# Shaping an antibody Fv against a type VI secretion protein

Target, a type VI secretion protein or one domain of it: MGSPVSLKGHMHVCPKVDPGPRPHIGGPVISTQQSFVTVDGIPIATVGDTCICTGVPTNDGIASGSTIANINGKSIARQGDPCDHGGKLTQGVPWLTFE

Starting Fv: VH: DVQLQESGPGLVKPSQSLSLTCTVTGYSSNSIYAWNWIRQFPGNKLEWMGYIINFSKSKYNPSLKSRISITRDTSKNQFFLQLNSVTTEDTATYYCAITRLFFLYWGQGTLVTVSA VL: DIVLTQSPTIMSVSPGEKVTLTCSASSSVSTYNMYWYQQKPGSSPKVWIYSTSNLFSGVPARFSGSGSGTSYSLTISSMEAEDAASYFCLQTNNHPYTFGGGTKLELK

Predicted starting complex, target first:
Amino acid sequence: MGSPVSLKGHMHVCPKVDPGPRPHIGGPVISTQQSFVTVDGIPIATVGDTCICTGVPTNDGIASGSTIANINGKSIARQGDPCDHGGKLTQGVPWLTFE
Amino acid sequence: DVQLQESGPGLVKPSQSLSLTCTVTGYSSNSIYAWNWIRQFPGNKLEWMGYIINFSKSKYNPSLKSRISITRDTSKNQFFLQLNSVTTEDTATYYCAITRLFFLYWGQGTLVTVSA
Amino acid sequence: DIVLTQSPTIMSVSPGEKVTLTCSASSSVSTYNMYWYQQKPGSSPKVWIYSTSNLFSGVPARFSGSGSGTSYSLTISSMEAEDAASYFCLQTNNHPYTFGGGTKLELK
């Protein structure tokens, strides 16, 4: 049905490898554009929020999210949603889902 | 910290409706939680009955689907269980519980006996 | 529904013994979605281990959790009197959420 909502601190995986080679690996959502709508005090992630790639100094971003639910005009990010470097969010709140 | 307290009648007659209230304090009122009802039968078996989340979105155990309703009144820090058409098989200790990110935080439980 | 089977129903152990409680699932459960609850008589269940292996705050270090797929366990490295309780596993991988039947752990 819907996919679990991702929060600040939830992980993404990143398949990108920079020259060298330097694998990006992935990492958590480290910055969210809003902090008002929370799950137990932890902000909900939305499209455009920042994820760290622990293998490189550059950050990733959340590329797309829910088609029906948003906060301040930004789609809610969910487990499985794509990130800008070609990876995806891997964690979410199992009991809170949106299509 | 979060406190949950169940209240309601301890005795219900067969074929009637069971109605319980959970009063919740100490949670972040601006946060999203899942608001659950769980029951424990004689013999200690636990059954998840369902939850409601903020925005009136609910999910029920299919075994109870036609009989159960969970509702919430945010203005009173309360949520409610209604179980219709009860039988003696519905005799159990009823718990309300809040899902805090990963895990359930439980009330103290209230025994409801269904008998003529 | 995912059926969780806990065996044995009752386990008696002496102080200091290692205890392993098992929870078998009828289909695969993500390690993220497996939980253990402790319940003492007259009290409601309390979260003990979340996401398979993470101890909840205040849980003694002698407890650990492990498993994957259809096989999960809770281990006490050395049984203490305060550990006597019923232990339930819970899966949140699929709706409906389901509990194991529980294991009552008794001090011999």

The target site consisted mostly of loops, including Thr38 to Ile42 and Thr90 to Leu96, with His10, Gln79 and Thr97 contributed by strands. Antibody residues are labeled VH or VL, and unlabeled residues belong to the target. Numbering runs sequentially along each chain rather than following an antibody scheme.

All structures and binding outcomes here were computed, and none was checked by experiment. Each trial was compared with the baseline, the best design up to that point. The starting Fv could not be placed reliably on the target.

## 1. VH Ile32Leu/VL Asn33Tyr

The paired swaps VH Ile32Leu/VL Asn33Tyr were predicted to be advantageous and became the baseline. The Fv now had a defined position. In CDR-H1, VH Leu32 lay against the hydrophobic Val39, Trp95 and Leu96, and its backbone hydrogen-bonded to that of Thr38. In CDR-L1, VL Tyr33 rested on Pro94 and hydrogen-bonded to Gln79 and the Gly92 backbone. This trial alone could not divide the credit.

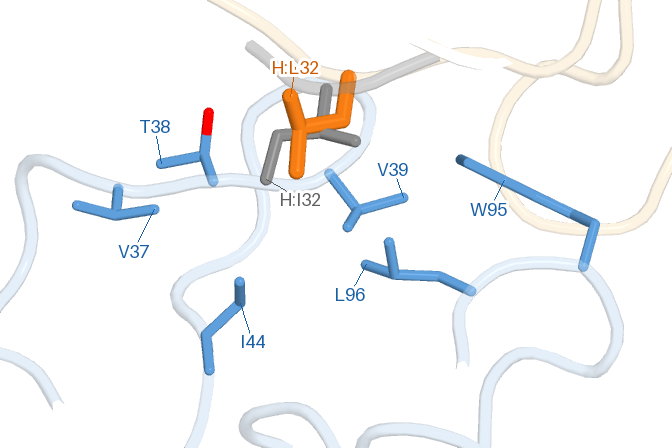
VH Ile32Leu near Thr38, Val39, Trp95 and Leu96, with the old side chain gray, the new one orange and target residues blue. Dashes in these pictures mark polar contacts in a single prediction; the discussion ignores those that don't recur across predictions.

## 2. VH Leu32Pro

VH Leu32Pro came out behind in the prediction and was dropped. The modeled complex became uncertain. Proline restricts the backbone and has less reach than leucine, so it may have distorted CDR-H1 while uncovering Val39, Trp95 and Leu96.

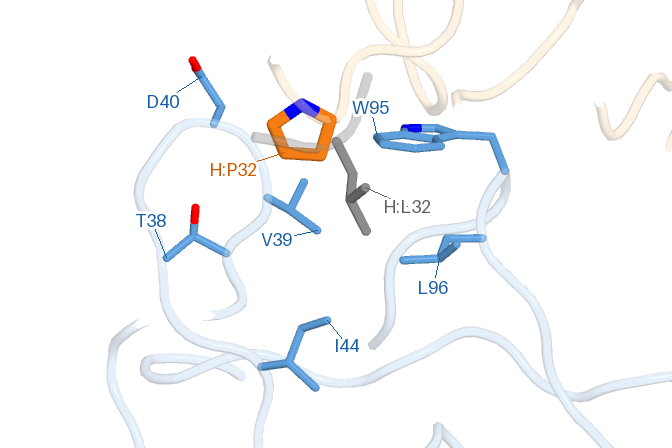
VH Leu32Pro overlaid on the baseline pose, near Thr38, Val39, Trp95 and Leu96.

## 3. VH Leu32Gly/VH Ala34Val

With VH Leu32Gly/VH Ala34Val, the Fv was predicted to bind far worse, and the baseline stood. No dependable placement remained. Glycine removed the hydrophobic side chain, while branched valine may have crowded Trp95, which VH Ala34 had touched. Either could have caused the loss.

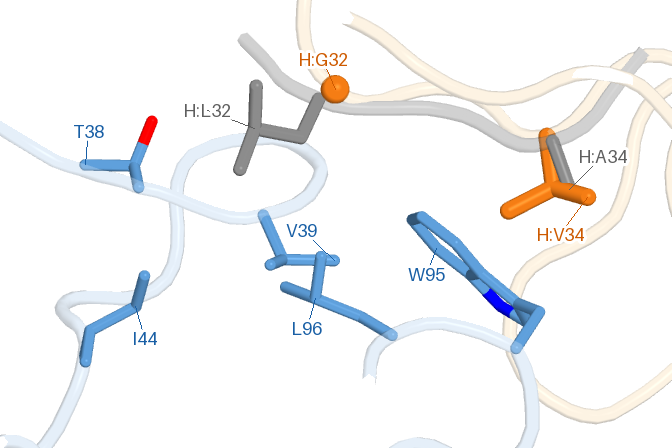
VH Leu32Gly/VH Ala34Val overlaid on the baseline pose, beside Val39, Trp95 and Leu96.

## 4. VH Arg100Lys/VH Phe102Tyr

The CDR-H3 pair VH Arg100Lys/VH Phe102Tyr was predicted to be tolerated, without gain, and was not kept. Lysine stayed against Asp40 but lost arginine's salt bridge. VH Phe102 had made no consistent contact, whereas tyrosine touched Pro94 and hydrogen-bonded to His10. The effects may have canceled, or both may have been small.

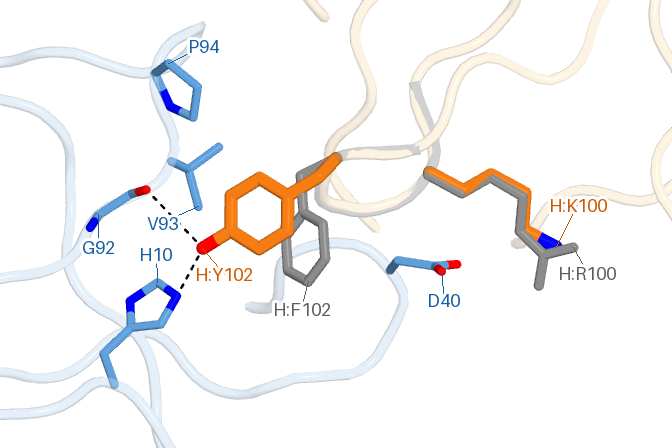
VH Arg100Lys/VH Phe102Tyr with His10, Asp40 and Pro94.

## 5. VH Leu32Thr/VH Ala34Arg

VH Leu32Thr/VH Ala34Arg underperformed severely in silico and was discarded. The Fv had no clear position on the target. Threonine offers less hydrophobic surface than leucine, and a long, charged arginine probably fitted poorly in alanine's place beside Trp95, although the two effects were not separated.

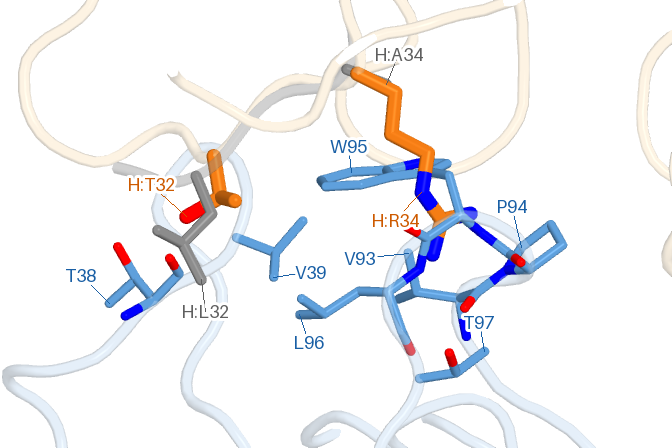
VH Leu32Thr/VH Ala34Arg overlaid on the baseline pose, near Val39, Pro94, Trp95 and Leu96.

## 6. VL Tyr97Trp

In CDR-L3, VL Tyr97Trp was predicted to strengthen binding and joined the baseline. Tyrosine had hydrogen-bonded to the Trp95 backbone, whereas tryptophan nestled against both Pro94 and Trp95. Covering these rings with a broad indole was apparently worth more than the polar contact it replaced.

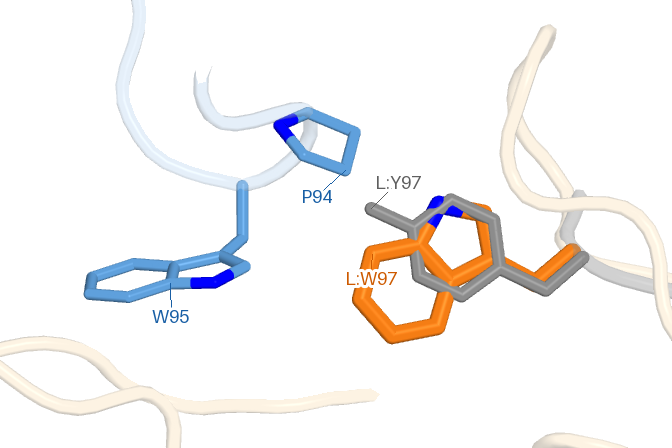
VL Tyr97Trp beside Pro94 and Trp95.

## 7. VH Arg100Lys

On its own, VH Arg100Lys left predicted binding about level, so arginine stayed. Lysine again touched Asp40 without the salt bridge, and VH Tyr33 also lost contact with Asp40. This suggested that the bridge added little as long as a long, positive side chain remained nearby.

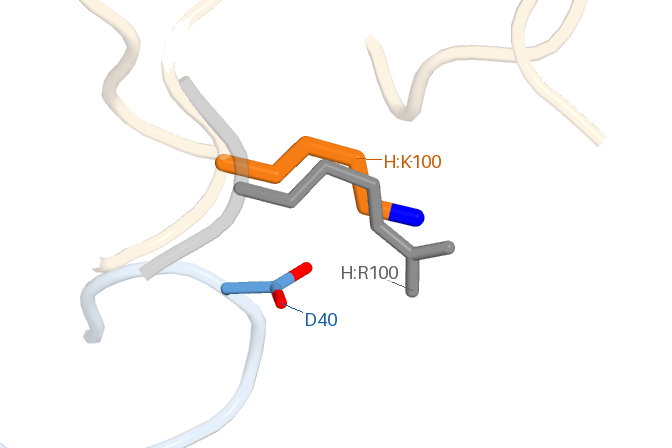
VH Arg100Lys next to Asp40.

## 8. VH Leu32Tyr

VH Leu32Tyr roughly tied with the baseline in the prediction and was not adopted. Tyrosine preserved leucine's contacts, reached Ile44 and added a main-chain hydrogen bond with Asp40. The position seemed to accept either a sizable aliphatic or an aromatic side chain, but extra contacts brought no evident benefit.

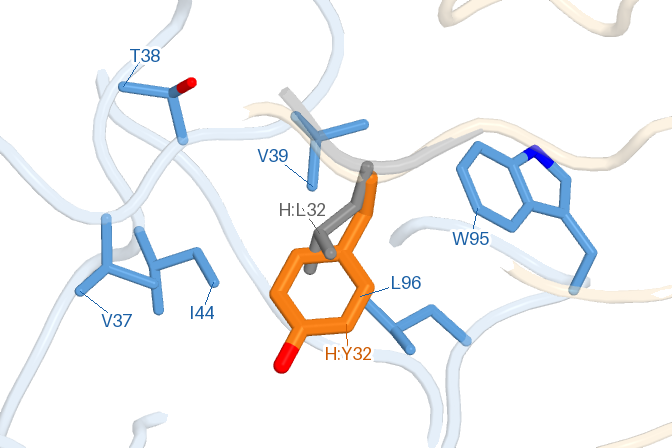
VH Leu32Tyr among Thr38, Val39, Ile44, Trp95 and Leu96.

## 9. VH Tyr51Arg

The CDR-H2 swap VH Tyr51Arg was predicted to be neutral, leaving the baseline unchanged. Arginine lay against Trp95 as tyrosine had, although VL Tyr32 stopped packing against His10. Arginine's long chain and flat guanidinium group can cover an indole, which may explain how it stood in for a ring.

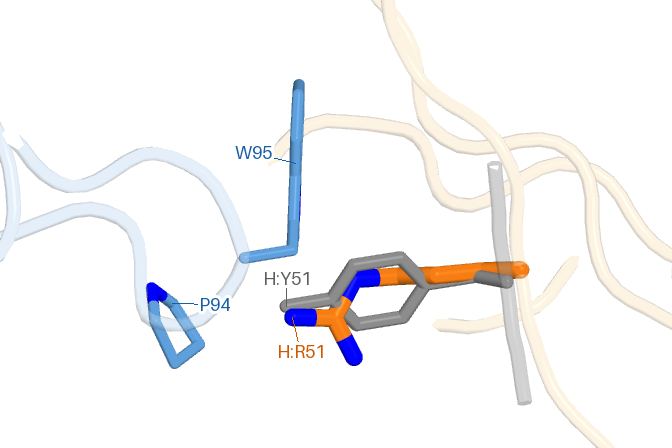
VH Tyr51Arg near Pro94 and Trp95.

## 10. VL Tyr32Phe/VL Thr92Met

VL Tyr32Phe/VL Thr92Met came out ahead in the prediction, and both swaps were carried forward. Lacking a hydroxyl, VL Phe32 gave up the hydrogen bond to His10 but still leaned on His10 and Gln91. VL Met92 contacted Pro94 as threonine had, perhaps offering a better nonpolar match.

Elsewhere, VH Ser31 lost its hydrogen bonds to Thr38 and the Gly41 backbone, and VH Leu32 lost its backbone bond to Thr38. The contacts therefore did not readily explain the gain, and neither swap was tested alone.

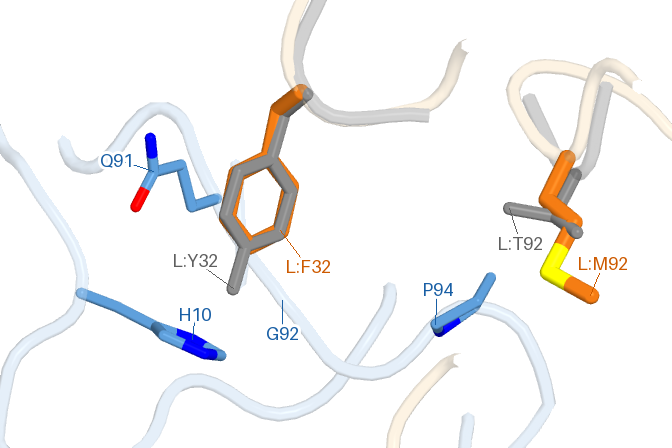
VL Tyr32Phe/VL Thr92Met with His10, Gln91 and Pro94.

## 11. VH Ser31Thr

VH Ser31Thr outperformed the baseline in silico and was retained. In CDR-H1, serine had been only grazing Asp40 and Gly41, whereas threonine settled against Asp40 and hydrogen-bonded to its backbone. The added methyl group may have supplied contact surface while steadying the hydroxyl.

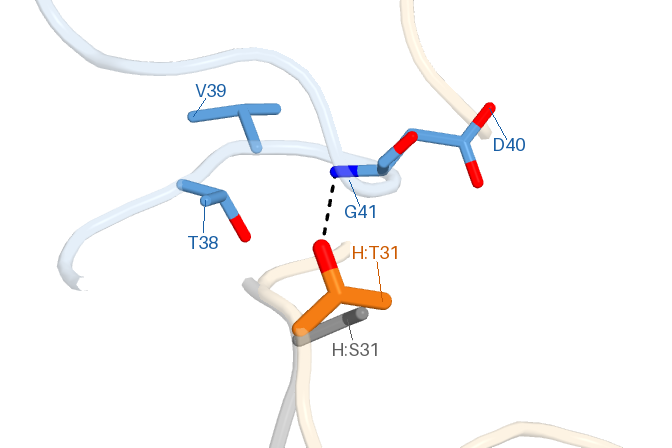
VH Ser31Thr alongside Thr38, Val39, Asp40 and Gly41.

## 12. VH Tyr51Pro/VL Tyr33Pro

Together, VH Tyr51Pro/VL Tyr33Pro were predicted to be highly damaging and were rejected. No trustworthy complex emerged. The VH swap took a ring away from Trp95, and the VL swap removed the partner of Gln79, Gly92 and Pro94. Either proline might also have strained the backbone.

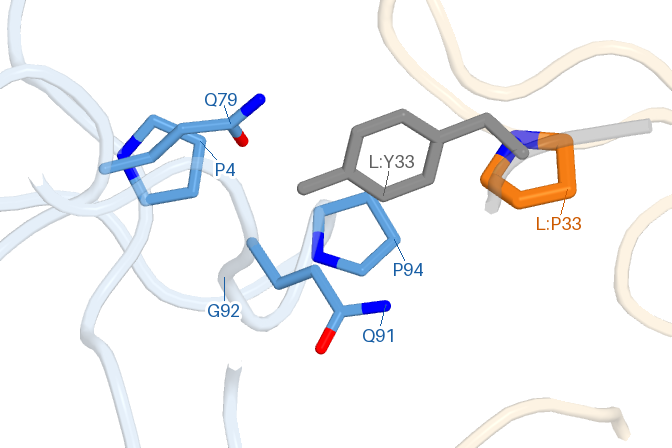
VL Tyr33Pro with Gln79, Gly92 and Pro94.

## 13. VL Tyr33Asn

Restoring the starting residue through VL Tyr33Asn was predicted to weaken binding greatly, so tyrosine remained. Even with the other gains present, the Fv could no longer be placed with confidence, which singled out this position as important. Asparagine can form hydrogen bonds, but it probably lacked the reach for Gln79 and Gly92, and it had no ring to cover Pro94.

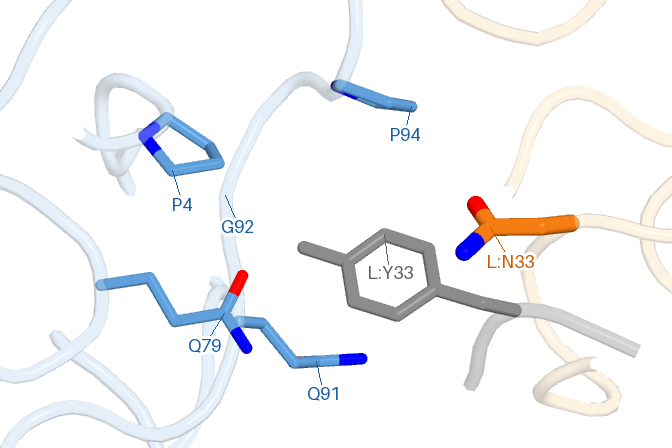
VL Tyr33Asn near Gln79, Gly92 and Pro94.

## 14. VH Arg100Gln/VL Tyr33Ala

VH Arg100Gln/VL Tyr33Ala fell far behind in the prediction and was set aside. The arrangement of the complex was again unresolved. Glutamine removed the positive charge facing Asp40, and alanine removed tyrosine's ring and hydroxyl. Given trial 13, losing the tyrosine may have sufficed, so the cost of losing the charge stayed unknown.

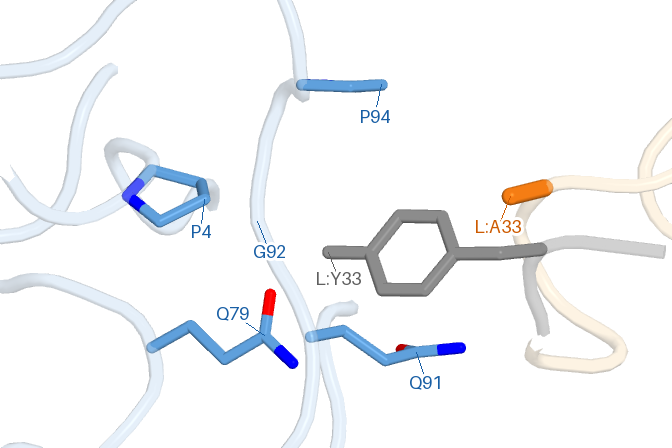
VL Tyr33Ala beside Gln79, Gly92 and Pro94.

## 15. VH Phe102Tyr/VL Ser30Asn

The Fv carrying VH Phe102Tyr/VL Ser30Asn was predicted to bind better and became the baseline. VH Phe102 by now touched Pro94, and tyrosine kept that contact while adding a hydrogen bond to His10. In CDR-L1, VL Asn30 hydrogen-bonded to the Thr90 backbone, where the shorter serine had made no lasting contact. VL Tyr33 also gained packing against Gly92. Both new bonds plausibly helped, but neither swap was isolated, and the pair containing VH Phe102Tyr in trial 4 had brought no gain.

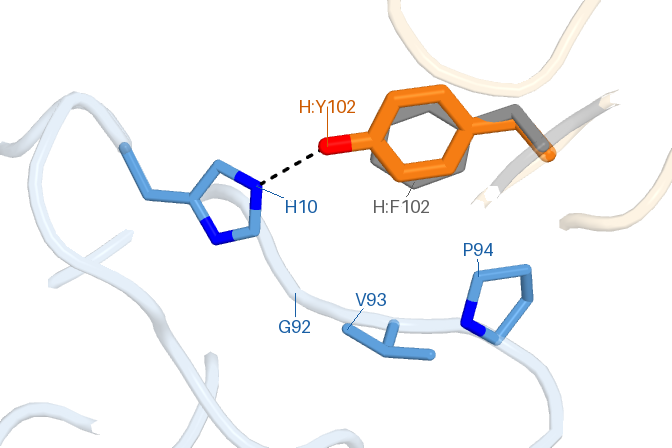
VH Phe102Tyr with His10, Gly92 and Pro94.

## The resulting design and what the target wants

The best design overall came from trial 15: VH: DVQLQESGPGLVKPSQSLSLTCTVTGYSSNTLYAWNWIRQFPGNKLEWMGYIINFSKSKYNPSLKSRISITRDTSKNQFFLQLNSVTTEDTATYYCAITRLYFLYWGQGTLVTVSA VL: DIVLTQSPTIMSVSPGEKVTLTCSASSSVNTFYMYWYQQKPGSSPKVWIYSTSNLFSGVPARFSGSGSGTSYSLTISSMEAEDAASYFCLQMNNHPWTFGGGTKLELK

It combined VH Ser31Thr/Ile32Leu/Phe102Tyr with VL Ser30Asn/Tyr32Phe/Asn33Tyr/Thr92Met/Tyr97Trp. It was predicted to bind far better than the starting Fv, with a confidently modeled interface.

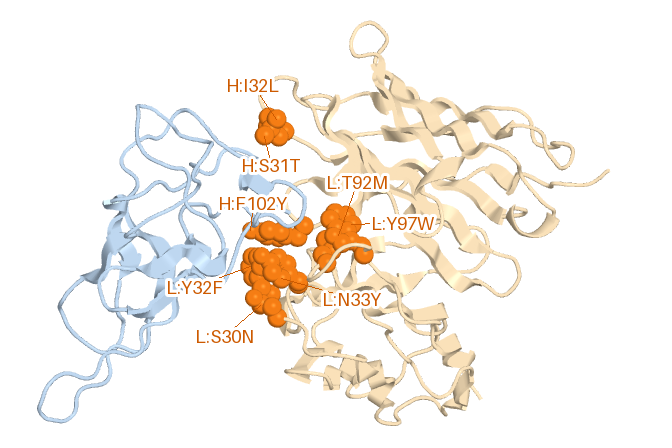
The whole final complex, with the target pale blue, the Fv pale orange and side chains that differ from the start as orange spheres.

The predictions favored a hydrophobic and aromatic enclosure around Pro94 and Trp95. The clearest requirement was VL Tyr33, whose ring covered Pro94 while it hydrogen-bonded to Gln79 and Gly92. Tryptophan was preferred to tyrosine at VL position 97, and VH position 32 suited leucine or tyrosine. VH Ala34, VH Ile53, VL Met92 and VH Tyr51 also lined this region, the last being replaceable by arginine.

Around that center, the predictions favored polar groups within reach of a partner: VH Thr31 at the Asp40 backbone and, as a pair, VH Tyr102 at His10 with VL Asn30 at Thr90. Either arginine or lysine served at VH position 100, facing Asp40. They disfavored replacing VL Tyr33, putting proline at VH position 32, or shrinking that side chain while enlarging VH Ala34.